# Recognizing a loop-rich surface on a DUF4259 protein

A surface that mixes charged side chains, aromatic rings and exposed backbone poses a chemical problem: a partner must cover the nonpolar parts while replacing the water it strips from the polar ones. The site on this DUF4259 domain-containing protein from Streptomycetaceae was such a surface, built largely from loops. A helical minibinder of 92 residues met it mainly through its third and fourth helices.

Target sequence: MANRTGGNGMGTWGFGVLESDSAQDFIDQVRALPIEGRLTTVTDLLREVAADASVINREFLPEEVIAAVAIVAAVATESRDYAWMDGENFLDAIRGIQPQGQLHDVALVALREVAEGDNSFLLAGWKNDSDRTAMARQVDEIKAVLASA

Starting binder sequence: SLKEEVKKEVEKMSLEEIEKKLKEIKEDLEEWKKEYEKDDSPAASRDDAEANQSLAVIDKALELYEKGEYEKVRWYLVRIINRYEQMLKRRQ

The predicted pose of the binder on its target:
């Protein structure tokens, strides 16, 4: 996790949407699969969440949901300048995956549910507002990528 | 994903064991937060946020427990235990 956003490296190392154990475990699970298996895993998760948000924290952790959304967003753009894309394991997980335009609407629904829904708590509990705002900014970046592609 | 072994553990727990586990984890998280709140590092900030998120889920589970909604309590307890075990591992 590089300090691409700060001149003196302040604050971004714990605040990234993928900077959690559960997000990294999901990324490791995905990158261990062949491309078809990666797409199936991501697609099934996103469709289940979009169809029934109560699966968040019951079947899927919020950090896994946002990691799956981030994968769809990352393959939808050629840009690699977003901080949430910086991990080598994340880049490995998406290597060779083609854009999945048909998944963008489902991914946006899942993103809304994990960021704003009653079942998630993803943005709750941060001790100061700047940390929460930094994470929320990455959520907004992912949303913008999916909406503009 | 939520660990299958945790799901099986929770499935076998009596109601008394469930309530005890919720309260035990709550106490540990409240104690650990005393450390996290004093530390300004990004790692401590995430640990504090995760503790607060789990405490919120625990409080909701305890409310459901008082209402007799025990299947929902078990679902939340699985999530609570999974996060608690991740946090314990990081603390070692």
């Amino acid at each position: 996790m590089a300090n691409r956003t700060g001149g003196n490296g302040m604050g971004t190392w714990g605040f990234g949407v993928l900077e959690s154990d559960s997000a990294q475990d999901f990324i490791d699970q995905v990158r261990a699969l062949p491309i078809e298996g990666r797409l199936t895993t991501v697609t099934d998760l996103l469709r289940e969440v979009a169809a029934d948000a109560s699966v968040i924290n019951r079947e899927f952790l919020p950090e896994e949901v946002i990691a799956a959304v981030a994968i769809v967003a990352a393959v939808a753009t050629e840009s690699r300048d977003y901080a949430w894309m910086d991990g080598e394991n994340f880049l490995d997980a998406i290597r060779g995956i083609q854009p999945q335009g048909q998944l963008h609407d489902v991914a946006l629904v899942a993103l809304r549910e994990v960021a704003e829904g009653d079942n998630s708590f993803l943005l709750a509990g941060w001790k100061n507002d700047s940390d929460r705002t930094a994470m929320a900014r990455q959520v907004d970046e992912i949303k913008a990528v999916l909406a503009s592609a | 994903s939520l660990k299958e072994e945790v799901k099986k553990e929770v499935e076998k727990m009596s109601l008394e064991e469930i309530e005890k586990k919720l309260k035990e984890i709550k106490e540990d998280l409240e104690e650990w937060k005393k450390e996290y709140e004093k530390d300004d590092s990004p790692a401590a900030s995430r640990d504090d946020a995760e503790a607060n998120q789990s405490l919120a889920v625990i409080d909701k589970a305890l409310e459901l427990y008082e209402k007799g909604e025990y299947e929902k309590v078990r679902w939340y307890l699985v999530r609570i235990i999974n996060r608690y075990e991740q946090m314990l591992k990081r603390r070692q």

All structures and binding effects described here were computed, and none was measured. Each step made one or two substitutions in the parent, meaning the best binder design up to that point.

## The binder's helices 3 and 4

In the first step, the R46T variant was predicted to bind far more weakly than the parent. From helix 3, the arginine had hydrogen-bonded to the backbone of target G14, G16 and E19 and rested against S20 and W126. Threonine kept no lasting contact, and the binder shifted on the target. The short side chain probably could not span the gap, and R46 was retained.

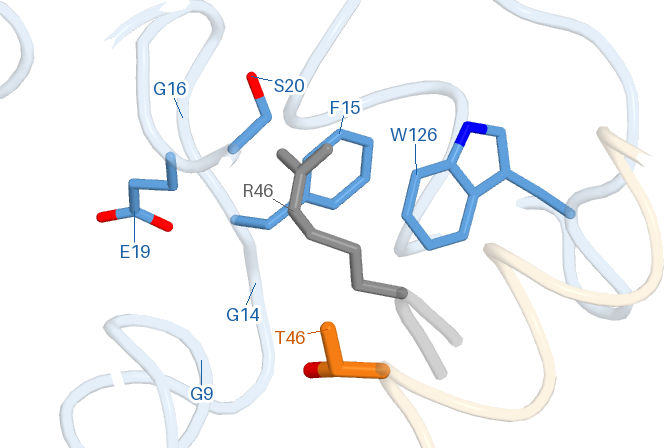
R46T, with the old side chain in gray, the new one in orange, and target residues including G14, G16, E19 and W126 in blue. Only one of the repeated predictions is pictured each time, with dashes for its possible hydrogen bonds; the text counts only contacts that most of the models share.

With R83S, predicted binding deteriorated. The arginine on helix 4 had formed a salt bridge with target E63, whereas serine found no steady partner. Leaving that carboxylate without its countercharge was a plausible cost, and the parent stayed as it was.

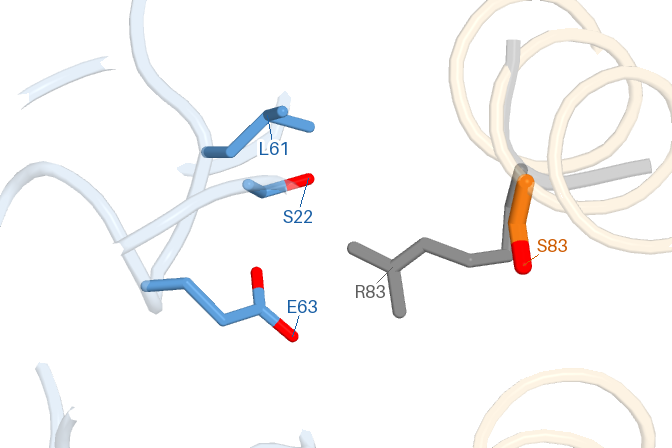
R83S beside target S22, L61 and E63.

For Q53Y, the computed verdict was much worse. The helix 3 glutamine had lain against target F121 and hydrogen-bonded to the backbone of F121, L122 and A124. The variant could not be placed reliably on the target, so its contacts were unknown. A bulky ring may have fitted poorly where a slender amide had met the loop. Q53 was kept.

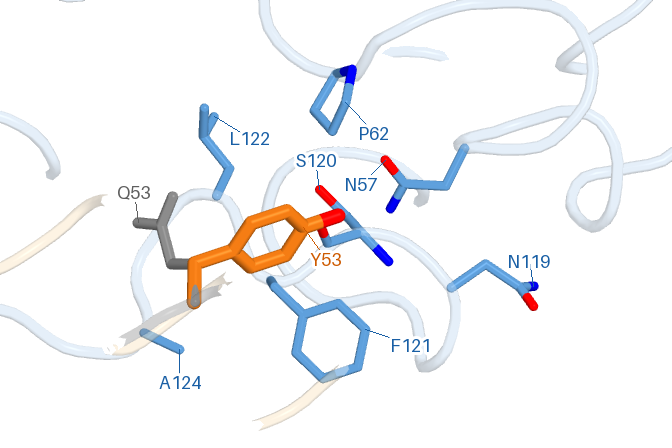
Q53Y laid onto the parent's pose, near target F121, L122 and A124.

When it came to D48Y, modelled binding got better. Aspartate on helix 3 had touched only target K127, while tyrosine lay against both W126 and K127. Elsewhere, binder D40 gained a salt bridge to K127, and binder Y76 met target N57. An aromatic ring can cover both an indole and the hydrocarbon stem of a lysine, which may explain the gain. D48Y was carried forward.

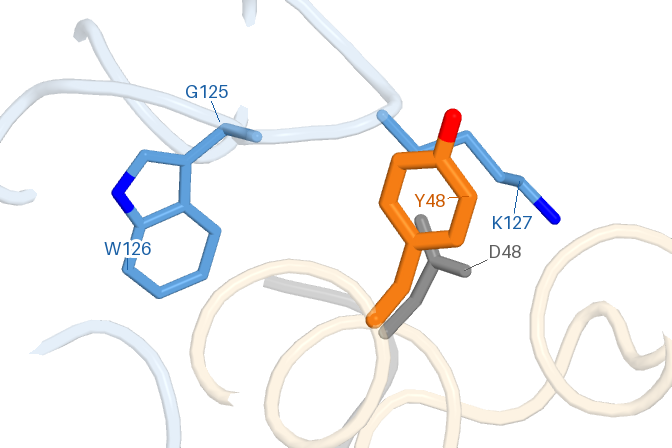
D48Y beside target G125, W126 and K127.

## The target's N57–E63 stretch

The R79Q variant was predicted to bind more tightly than its parent. Arginine on helix 4 had engaged only target N57. Glutamine gave up the hydrogen bond to that residue but nestled against N57, R58 and L61 and bonded to the backbone of R58 and E59. Contacts also changed near the binder's N terminus, where K3 paired with target E64. A closer fit to the loop seemed the likely benefit, and R79Q joined the parent.

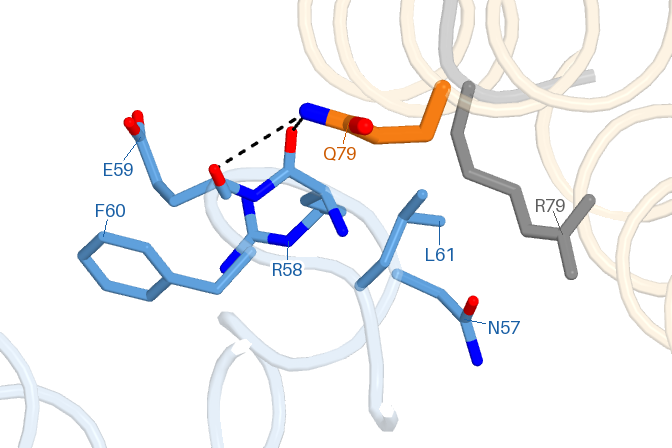
R79Q along the target loop from N57 to L61.

With R83Y, predicted binding deteriorated sharply. Tyrosine touched target L61 and E63 and hydrogen-bonded to the latter, but the salt bridge was gone, as was the bond from binder Q79 to the backbone of target E59. Both a small and a large neutral residue had now fared poorly, suggesting that the positive charge mattered. R83 stayed.

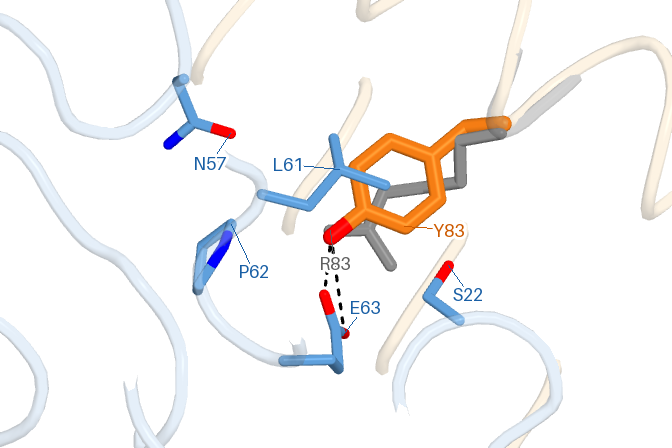
R83Y near target L61, P62 and E63.

## Around the target's F15, K127 and R58

For S45L, the computed verdict was no real difference. Serine on helix 3 had touched target F15 and hydrogen-bonded to D131. Leucine kept F15 and reached K127 but lost the hydrogen bond, while binder P42 lost touch with F15. Gains and losses may have cancelled, and the substitution was not adopted.

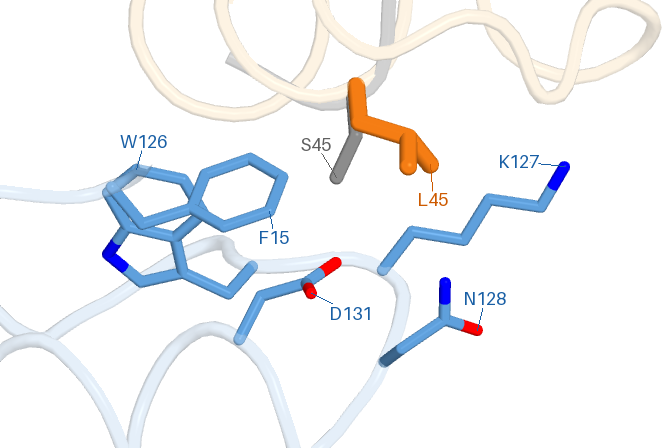
S45L among target F15, K127 and D131.

As for D40W, modelled binding stayed about where it was. The aspartate, in a binder loop, had paired with target K127, and tryptophan made no persistent contact. Binder Y36 gained a backbone hydrogen bond with that lysine. Either this compensated or the salt bridge had been worth little, as is common for ion pairs exposed to water. The parent kept D40.

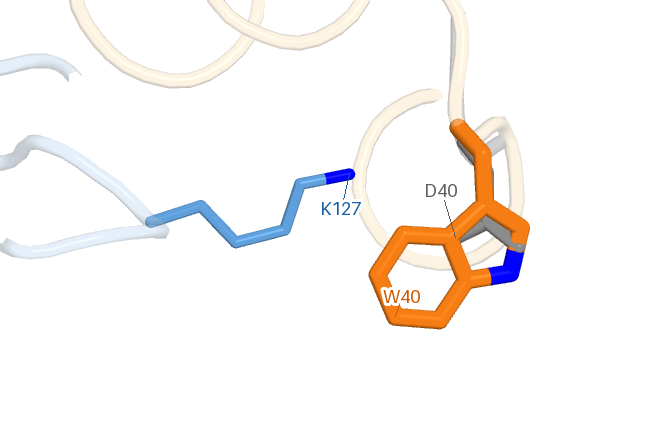
D40W and target K127.

The P42I+W75Q variant was predicted to bind more tightly. On helix 3, proline had touched target W13 and F15, while isoleucine touched only F15. On helix 4, tryptophan had leaned on target R58 and E59, while glutamine stayed against R58 and hydrogen-bonded to it. Binder K72 also reached R58, and binder Q86 bonded to target D25, although binder R46 lost its bond to the backbone of target G16. A polar partner may have suited R58, but neither substitution was tested alone, so credit could not be divided. Both were carried forward.

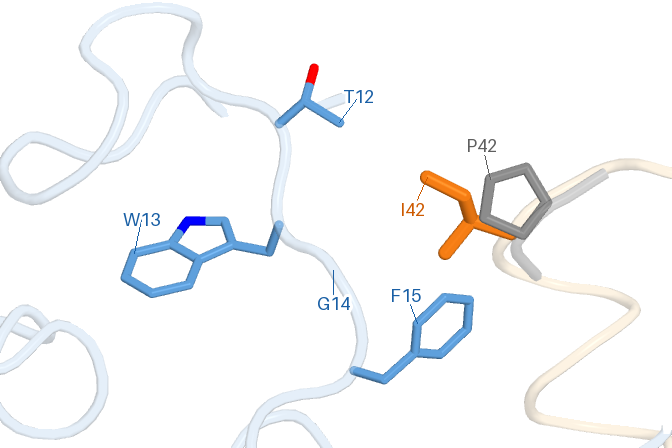
P42I beside the target loop from T12 to F15.

With E37Q, predicted binding was essentially unchanged. This helix 2 position made a backbone hydrogen bond with target K127 both before and after. Such a bond need not depend on the side chain's charge, which probably explained the indifference. E37 remained.

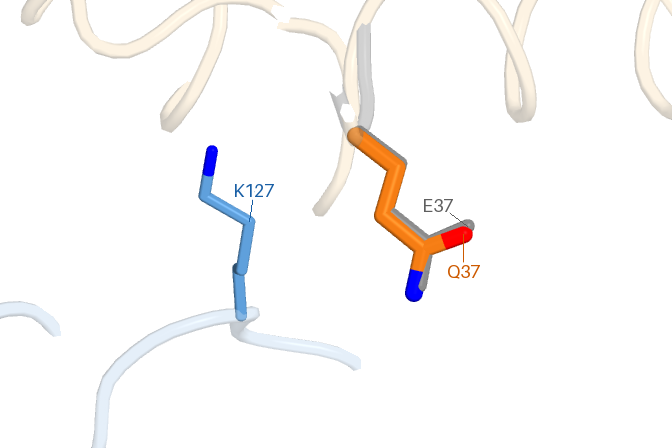
E37Q and target K127.

## Polar contacts along the binder's helix 4

For D39Y+Q86F, the computed verdict was little difference. Binder loop position 39 kept its backbone hydrogen bond with target K127. On helix 4, glutamine's hydrogen bonds to target S22 and D25 gave way to phenylalanine lying against D21 and D25, and binder K60 lost its bond to the backbone of target D118. Added packing may have offset the lost polar contacts. Neither substitution was kept.

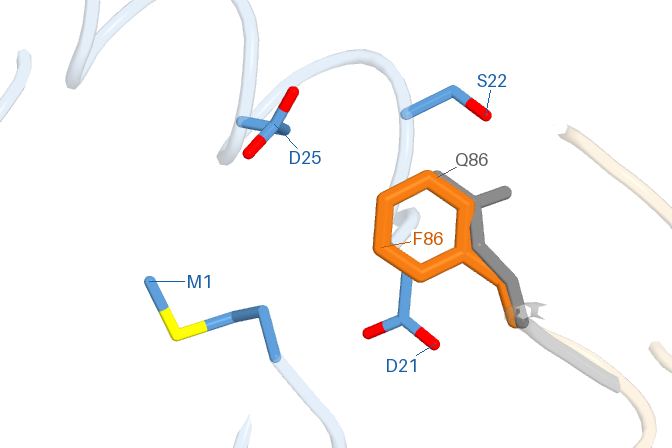
Q86F near target D21, S22 and D25.

When it came to Q79R, modelled binding stayed roughly level, even though this reversed an earlier favorable substitution. The restored arginine now made the same bonds as glutamine to the backbone of target R58 and E59, and it touched N57, R58, E59 and L61. Engaging this loop thus appeared to matter more than which of the two residues did it. The contacts did not reveal why arginine sat differently in this later parent. Q79 was retained.

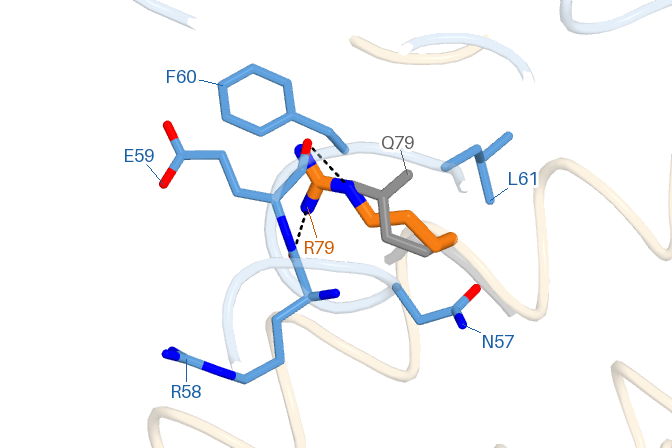
Q79R along the target loop from N57 to L61.

## The target's F121–W126 loop

The A56F variant was predicted to bind about as well as the parent. Alanine on helix 3 already touched target F121, and phenylalanine extended the contact to A124 and G125. The wider footprint brought no evident benefit, for reasons the contacts left open, and A56 stayed.

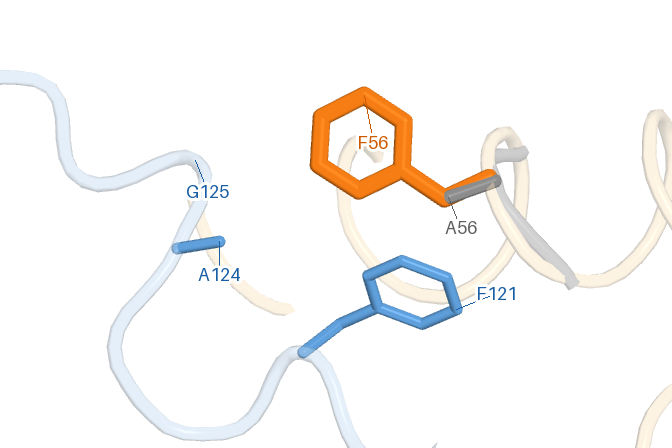
A56F beside target F121, A124 and G125.

With A49E+Q86K, predicted binding held steady. Glutamate on helix 3 kept alanine's contact with target W126 and added G125, but it sat near the like charge of target E63. Binder Q53 exchanged its bonds to the loop backbone for one to E63. Meanwhile, lysine at binder position 86 kept the hydrogen bond to target S22 and formed a salt bridge with D25. That pairing may have offset the disturbance on helix 3, although the effects were not separated. The parent was unchanged.

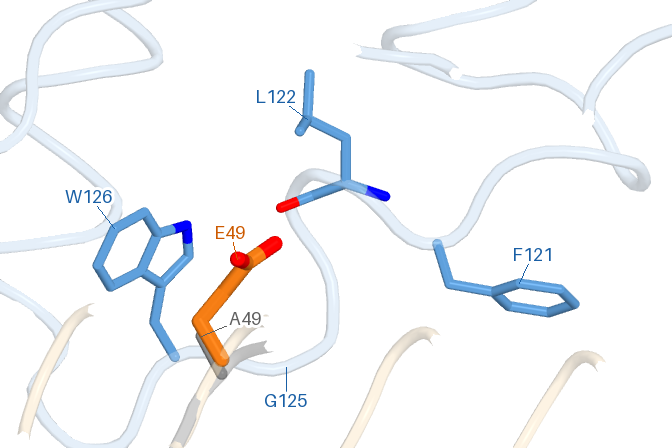
A49E near target F121, L122, G125 and W126.

For A49L+R90P, the computed verdict was worse. Leucine added target G125 to the existing W126 contact. Proline removed the helix 4 salt bridge to target D21 and only grazed target N3. Binder S45 and R46 also lost contact with target F15, and binder Q53 lost its bond to the backbone of target F121. Crowding by leucine, the missing ion pair or proline's tendency to disrupt helices could each have contributed. The pair was set aside.

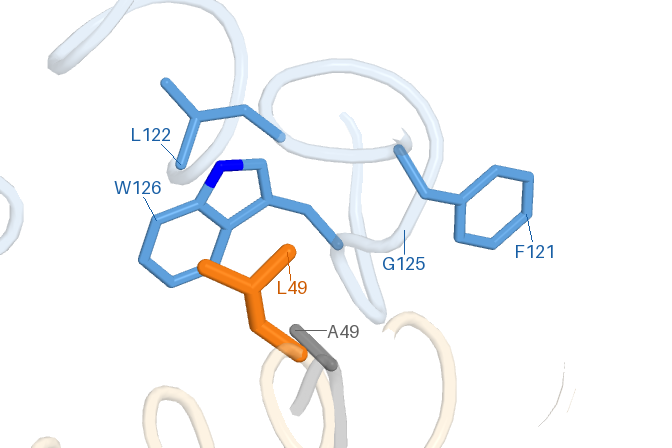
A49L near target F121, L122, G125 and W126.

As for A56K, modelled binding stayed much where it was. Lysine rested against target F121 just as alanine had. Small, aromatic and charged residues had all performed alike here, suggesting that modest contact with the ring was enough. The parent kept alanine.

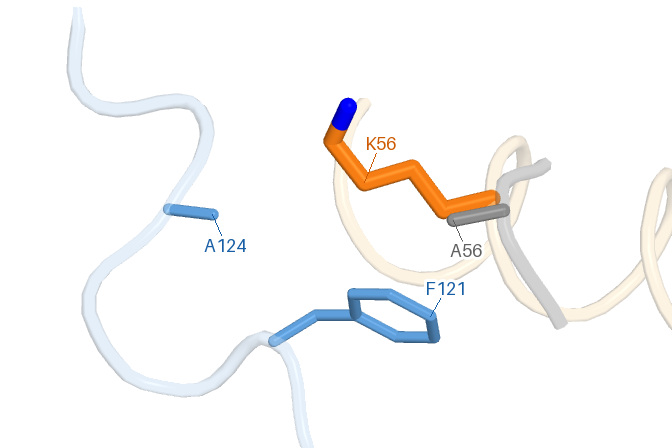
A56K beside target F121 and A124.

## The interface as a whole

The best design in the series carried P42I+D48Y+W75Q+R79Q. It was predicted to bind far better than the starting design, and its interface was modelled with confidence.

Final binder sequence: SLKEEVKKEVEKMSLEEIEKKLKEIKEDLEEWKKEYEKDDSIAASRDYAEANQSLAVIDKALELYEKGEYEKVRQYLVQIINRYEQMLKRRQ

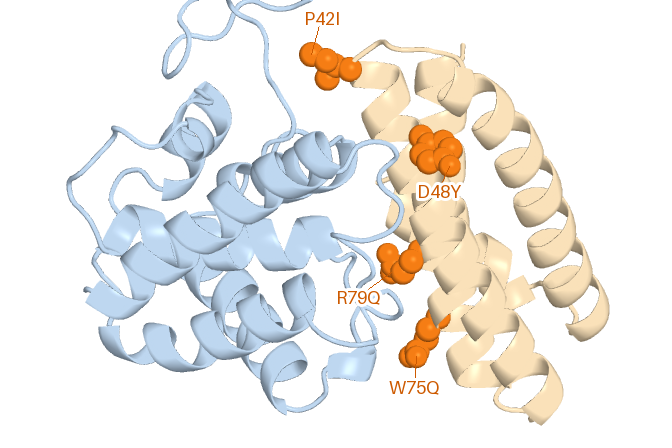
The whole final complex, with the target in pale blue, the binder in pale orange and the side chains that differ from the start as orange spheres.

The predictions favored a binder anchored by R46, Q53 and R83: a long arginine reaching target F15 and W126, a slender amide against the target's F121 loop, and a positive charge facing target E63. Individual hydrogen bonds were a less certain guide, since those of R46 were absent from the final model and those of Q53 were once rearranged without net cost. Around these anchors, the predictions favored tyrosine at binder position 48, covering target W126 and K127, and a polar side chain at 79 able to reach the backbone of target R58 and E59. Isoleucine at binder position 42 and glutamine at 75 were favored as a pair.

Binder positions 37, 40, 45 and 56 tolerated the replacements tried without gain, as did 39 and 86 within paired substitutions. The changes to avoid, by these predictions, were shortening R46, putting a bulky ring at 53, removing the charge at 83, and combining leucine at 49 with proline at 90.